User: The target is a putative periplasmic or secreted lipoprotein from Variovorax.

Target sequence: MNPDIELRHEVLAALNWDPQACCADVDVCVEDGAVTLTGQLVSIDLKRAVECAVRRVKGIKTLVNELVVRGVPEPCRRDSDSASAGGVGQLEAGAA

Starting minibinder: SREDFEFLRFFAAENARRLAEMFGDEDARRILRRIRAARSIEEVAEYNRLLFRTLMRSDNPGLRAAARIRFRRDLRLFRRQGQRRFVRLLLQ

Backbone model:
């Protein structure tokens, strides 16, 4: 199997199983170990969750995050400056 | 295509493996072996449906809930990946 295809599959599986990232509609492209993420997301917290989940995948040489947060102007304040982004132990909160 | 088949088989096997490990479920482990031996998209879909039906009959309500939620999430993913034929096969 092509290593880039295998890496793409692993990234998609990681996203699907991550309790915080599993509701994100993310397109994944891989070329020569460079992973590119595209899609429109509803919140910056979800964008961070997606990036964190993808970073756990081994074999990524470069990660290009092109995810766009829909309907929210770019925040100038510190993103996730509180501890509200803890995703441990969450089962299936993303079923909706 | 061959890449679609390999993606679908890999993803279905990953789901079965994770459920088997999370719940210690022997039926999920047995079906994992069938998924890994599948030779067509139709067989992958058949074994995925078998997995869902089998887990929904479990005495463990947590496993039944996880299977239901996982099946819905997988359908969403497969639709997004353009796997419409596979989605139809899963919903038979």

Every structure and effect here is a computed prediction, with nothing measured in a lab. What does R70Q, in the binder's fourth helix, do?

Advisor: R70Q is predicted to strengthen binding. Arg70 hydrogen-bonds to the backbone of target Asn16 and rests against target Trp17, and glutamine keeps only the tryptophan contact. Nearby, binder Arg73 now meets target Asn16, and binder Arg76 bonds to the backbone of target Cys22. The shorter, neutral side chain may let this helix settle more comfortably. This variant becomes the incumbent, the design on which the next change is made.

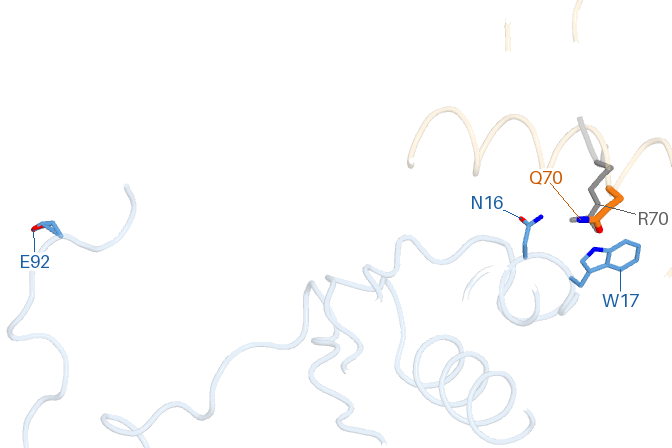
R70Q beside target Asn16 and Trp17, with the old side chain in gray, the new one in orange and target residues in blue. The close-ups each come from a single predicted structure, whose polar contacts are dashed; the text goes by what most predictions agree on, which may be fewer bonds.

User: What about F11M, in the first helix?

Advisor: Predicted affinity is much higher with F11M. Phe11 lies against target Leu12, Ala13 and Asn16, whereas methionine touches just Ala13. Binder Gln70 also gains a hydrogen bond to the backbone of target Asn16. A flexible chain plausibly fits this stretch of target helix better than a rigid ring, despite touching less of it. The incumbent now carries R70Q and F11M.

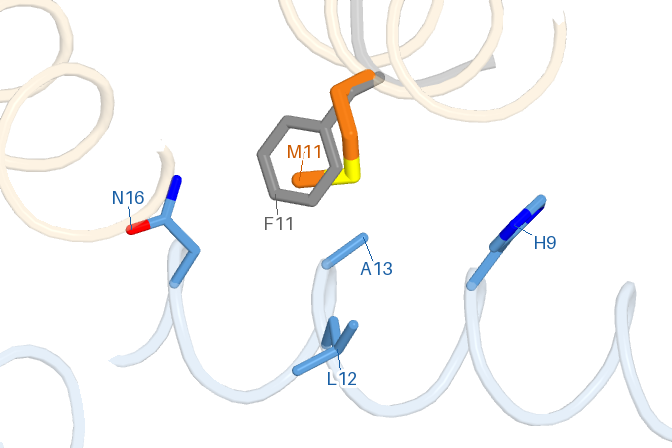
F11M with target His9, Leu12, Ala13 and Asn16.

User: How does M22E, further along that helix, fare?

Advisor: M22E is predicted to weaken binding. Met22 sits against target Trp17, which glutamate only grazes. Binder Asn15 loses its contact with that tryptophan too, although binder Arg73 gains a hydrogen bond to its backbone. A carboxylate is probably a poor substitute for a nonpolar chain beside the indole ring, and Met22 stays.

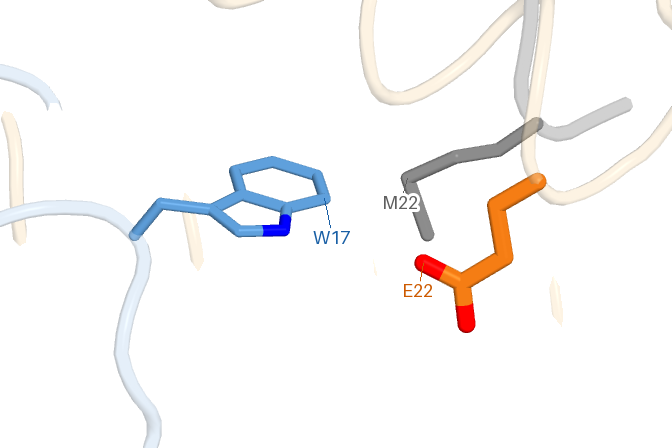
M22E next to target Trp17.

User: And R18F, also in the first helix?

Advisor: R18F lowers predicted affinity sharply. Both arginine and phenylalanine contact target Trp17, but the surroundings differ. Binder Asn15 leaves Trp17, binder Gln70 loses its bond to the target's Asn16 backbone, and binder Arg80 loses its salt bridge to target Asp27. A new contact between binder Met11 and Asn16 does not compensate. The ring may shift how both helices sit, and the incumbent is unchanged.

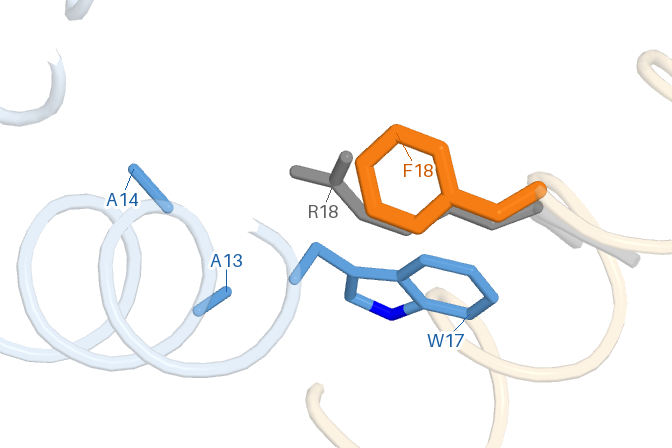
R18F near target Ala13, Ala14 and Trp17.

User: What happens with R18D?

Advisor: R18D is predicted to weaken binding greatly. Arg18 leans on target Trp17, but the aspartate variant cannot be placed reliably on the target, so there are no new contacts to interpret. Aspartate is short and negative, and losing either reach or positive charge could matter. The change is dropped.

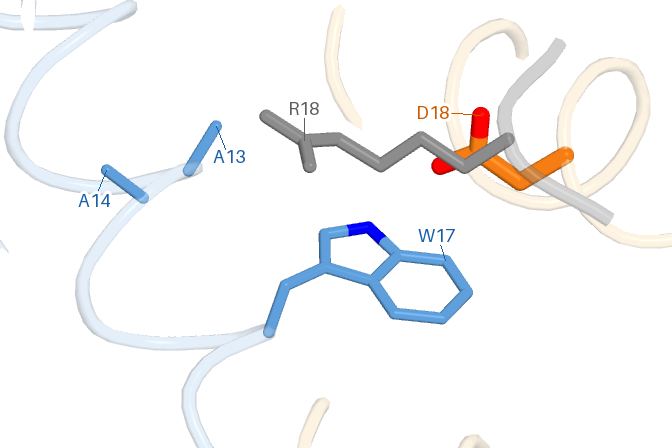
R18D shown with target Ala13, Ala14 and Trp17.

User: Back in the fourth helix, what does R80I do?

Advisor: Predicted affinity is far lower with R80I. Arg80 forms salt bridges with target Asp25, in a loop, and Asp27, in a strand. Isoleucine still touches Asp25 but cannot pair with either charge, and an added contact between binder Gln81 and target Leu12 is not enough to offset that. This acidic patch appears to need a positive partner, so Arg80 remains.

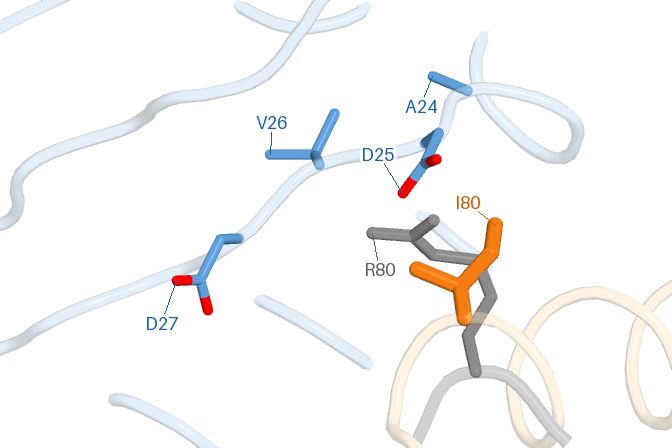
R80I beside target Ala24, Asp25, Val26 and Asp27.

User: What about N48D, in the third helix?

Advisor: N48D is predicted to weaken binding. Neither asparagine nor aspartate makes a lasting contact with the target here, so the contacts do not explain the result. An effect on the binder's own fold or overall charge is possible. The incumbent keeps Asn48.

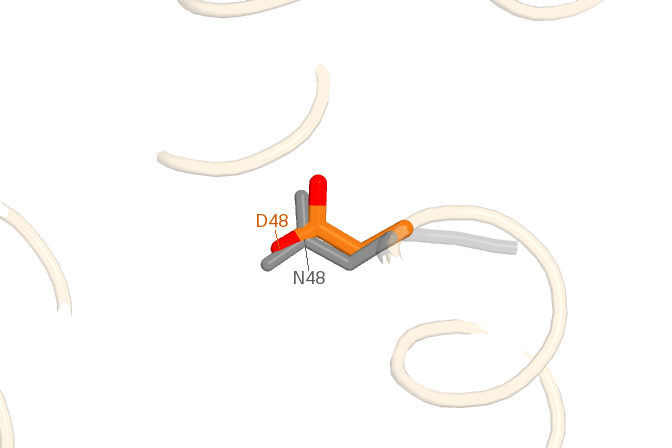
N48D, with no target residue near enough to be drawn.

User: How does R18M compare with the incumbent?

Advisor: Its predicted affinity is much lower. Methionine keeps the contact with target Trp17, and binder Arg73 gains a bond to that residue's backbone. However, binder Asn15 comes away from Trp17, and binder Gln70 no longer bonds to the backbone of target Asn16. A long, flexible side chain without a charge seems insufficient here, and the change is not kept.

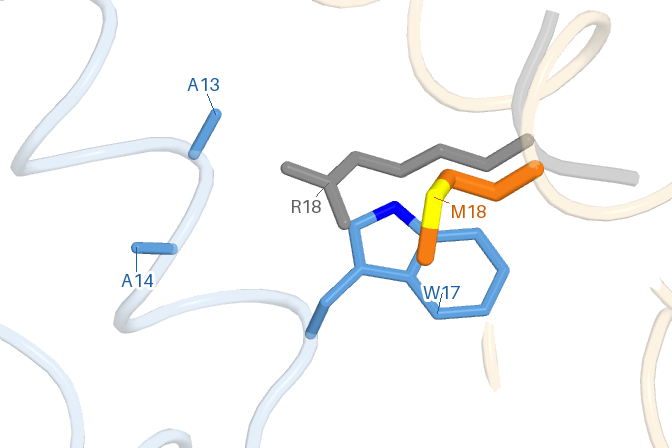
R18M alongside target Ala13, Ala14 and Trp17.

User: And R18K?

Advisor: R18K is predicted to weaken binding, though less than the earlier replacements at this position. Lysine still meets target Trp17. Binder Met11 gains contact with target Asn16 and binder Arg73 bonds to the Trp17 backbone, while binder Asn15 and Gln70 suffer the same losses as with methionine. Positive charge may help beside the aromatic ring, with arginine's flat guanidinium group suiting it better than lysine's amine. Arg18 stays.

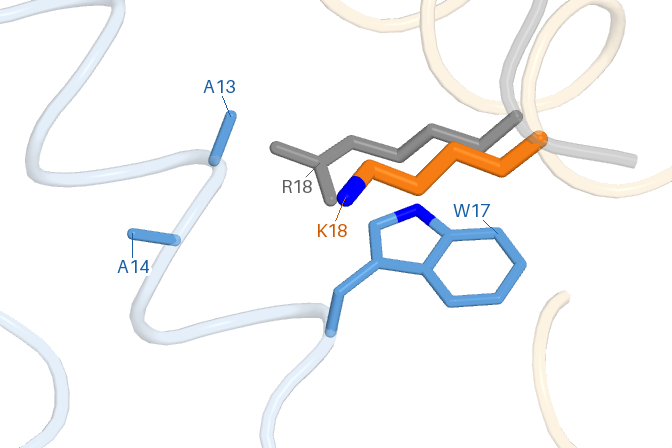
R18K with target Ala13, Ala14 and Trp17.

User: What does R73N, in the fourth helix, do?

Advisor: R73N leaves predicted affinity about the same. Arg73 touches target Asn16 and Cys22, while asparagine keeps the Cys22 contact and hydrogen-bonds to the Asn16 backbone. The exchange looks even, suggesting that this position does not depend on arginine's length or charge. The incumbent retains Arg73.

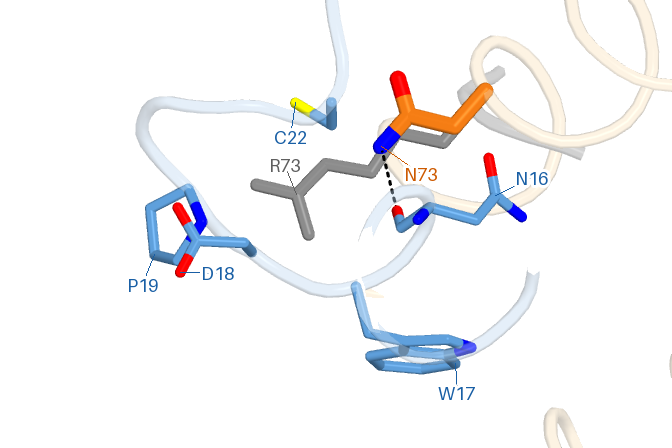
R73N near target Asn16, Trp17, Asp18, Pro19 and Cys22.

User: How about F10L, in the first helix?

Advisor: F10L is predicted to weaken binding substantially. Phe10 lies against target His9 and Glu10. Leucine keeps His9, adds a backbone hydrogen bond with it and reaches target Met1, but loses Glu10. Binder Glu3, Met11 and Glu14 also pick up target Ile5, His9 and Ala13, respectively. Those additions may reflect a shifted helix that fits less well without the broad aromatic face. Phe10 is kept.

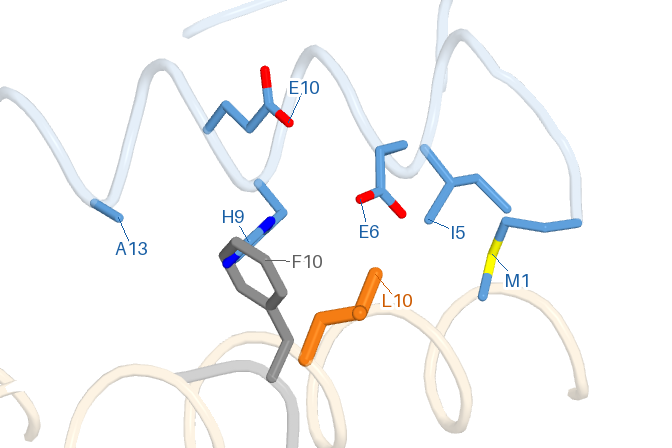
F10L among target Met1, Ile5, His9, Glu10 and Ala13.

User: What happens with Q70F?

Advisor: Predicted affinity falls a long way with Q70F. Phenylalanine contacts target Trp17 as glutamine does, but its side chain cannot hydrogen-bond to the backbone of target Asn16. Binder Leu19 also loses Trp17, while binder Glu3, Phe10 and Met11 gain target Ile5, Ala13 and Asn16, respectively. Since R70Q helped even as it gave up that hydrogen bond, the ring's bulk may matter as well as its lack of polarity. Gln70 remains.

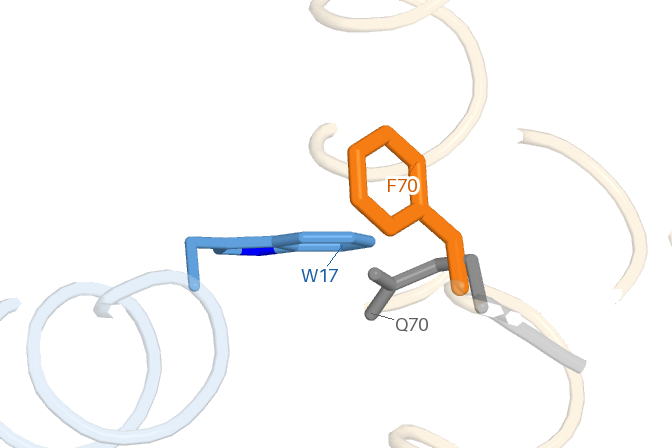
Q70F beside target Trp17, with the old binder overlaid on the new pose.

User: What about R18E?

Advisor: R18E is predicted to weaken binding severely. Glutamate still reaches target Trp17, and binder Glu3 and Met11 gain target Ile5 and Asn16, respectively, so contacts alone do not account for the drop. Charge is a reasonable inference, because the neutral and acidic replacements all fare worse than lysine. The incumbent stands.

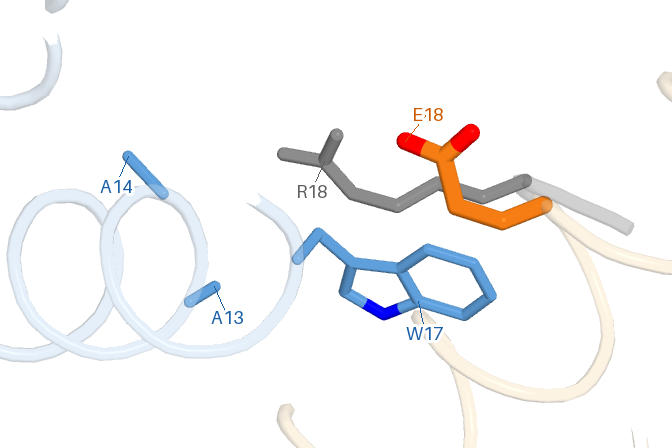
R18E near target Ala13, Ala14 and Trp17.

User: How does M11I fare?

Advisor: M11I gives lower predicted affinity. Isoleucine touches target Ala13 just as methionine does, but binder Asn15 loses target Trp17, while binder Arg73 gains a bond to that residue's backbone. Isoleucine branches close to the main chain and, like phenylalanine, may adapt less readily to this spot. Met11 is retained.

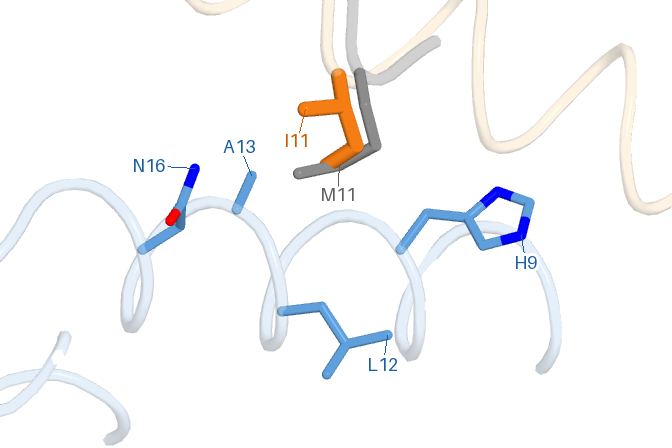
M11I with target His9, Leu12, Ala13 and Asn16.

User: And L77F, in the fourth helix?

Advisor: L77F is predicted to weaken binding. Leu77 rests on target Asn16, and phenylalanine extends to target Leu12 as well. Binder Met11 gains Asn16, but binder Gln70 loses its bond to that residue's backbone, binder Arg73 loses touch with it, and binder Arg80 loses its salt bridge to target Asp27. The larger ring probably displaces its neighbors along the helix. Leu77 stays.

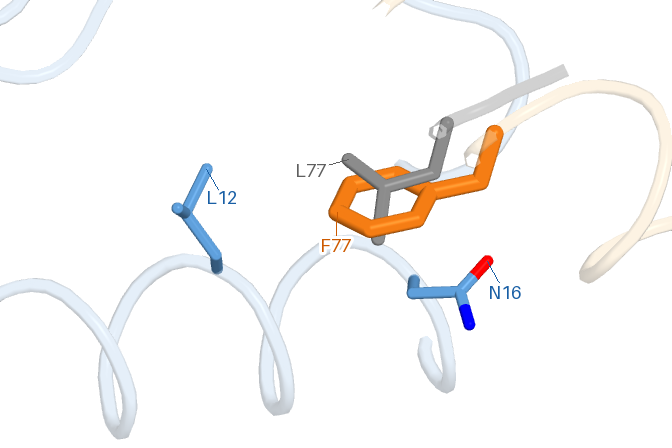
L77F beside target Leu12 and Asn16.

User: What does D74S, in the same helix, do?

Advisor: Predicted affinity is higher with D74S. Asp74 hydrogen-bonds to target Asn16, which serine hardly reaches. Binder Gln70 now bonds to the Asn16 side chain instead of its backbone, binder Arg73 no longer rests against Asn16, and binder Met11 spreads onto target His9 and Leu12. A smaller, uncharged residue may give its neighbors room for a better arrangement. D74S joins the incumbent.

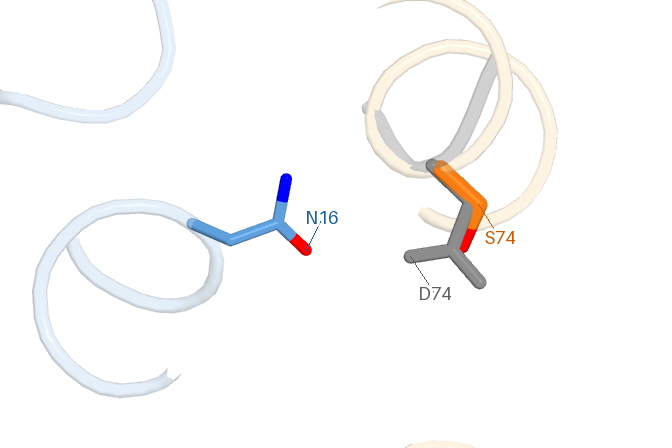
D74S next to target Asn16.

User: Which design comes out best overall?

Advisor: The variant combining R70Q, F11M and D74S does. Its predicted affinity is much higher than that of the starting design, and its interface is modelled with confidence.

Final sequence: SREDFEFLRFMAAENARRLAEMFGDEDARRILRRIRAARSIEEVAEYNRLLFRTLMRSDNPGLRAAARIQFRRSLRLFRRQGQRRFVRLLLQ

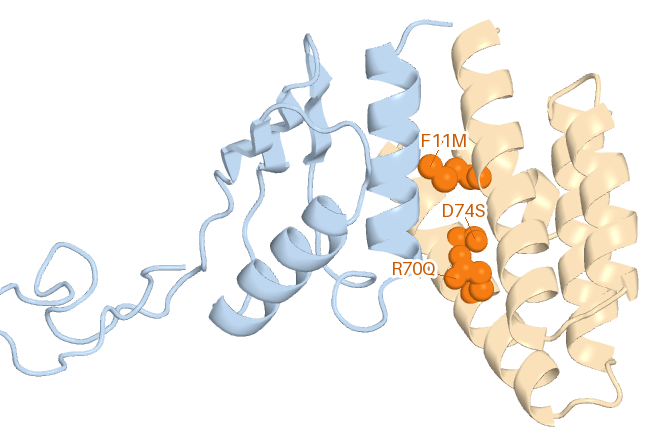
The whole final complex, with the target in pale blue, the binder in pale orange and the side chains changed by F11M, R70Q and D74S as orange spheres.

User: What does this target want from a binder?

Advisor: The predictions favor an interface carried by the binder's first and fourth helices. Target Trp17 is surrounded by binder Asn15, Arg18, Leu19, Met22 and Gln70. Position 18 prefers arginine to every alternative tried, position 22 prefers nonpolar methionine to glutamate, and position 70 does best with neutral, polar glutamine, which also bonds to target Asn16. Along the target helix from His9 to Ala13, the binder is best served by an aromatic ring at 10 and a flexible, unbranched methionine at 11.

On the fourth helix, the predictions favor a small serine at 74 and leucine at 77 near target Asn16, with Arg80 pairing with target Asp25 and Asp27. Binder Arg76 also pairs with Asp25, and binder Gln81 bonds to target Arg8, though neither is varied here. Position 73 accepts arginine or asparagine.

The changes to avoid in the binder are acids at 18, 22 or 48, phenylalanine at 11, 18, 70 or 77, isoleucine at 11, loss of the ring at 10, and loss of positive charge at 18 or 80.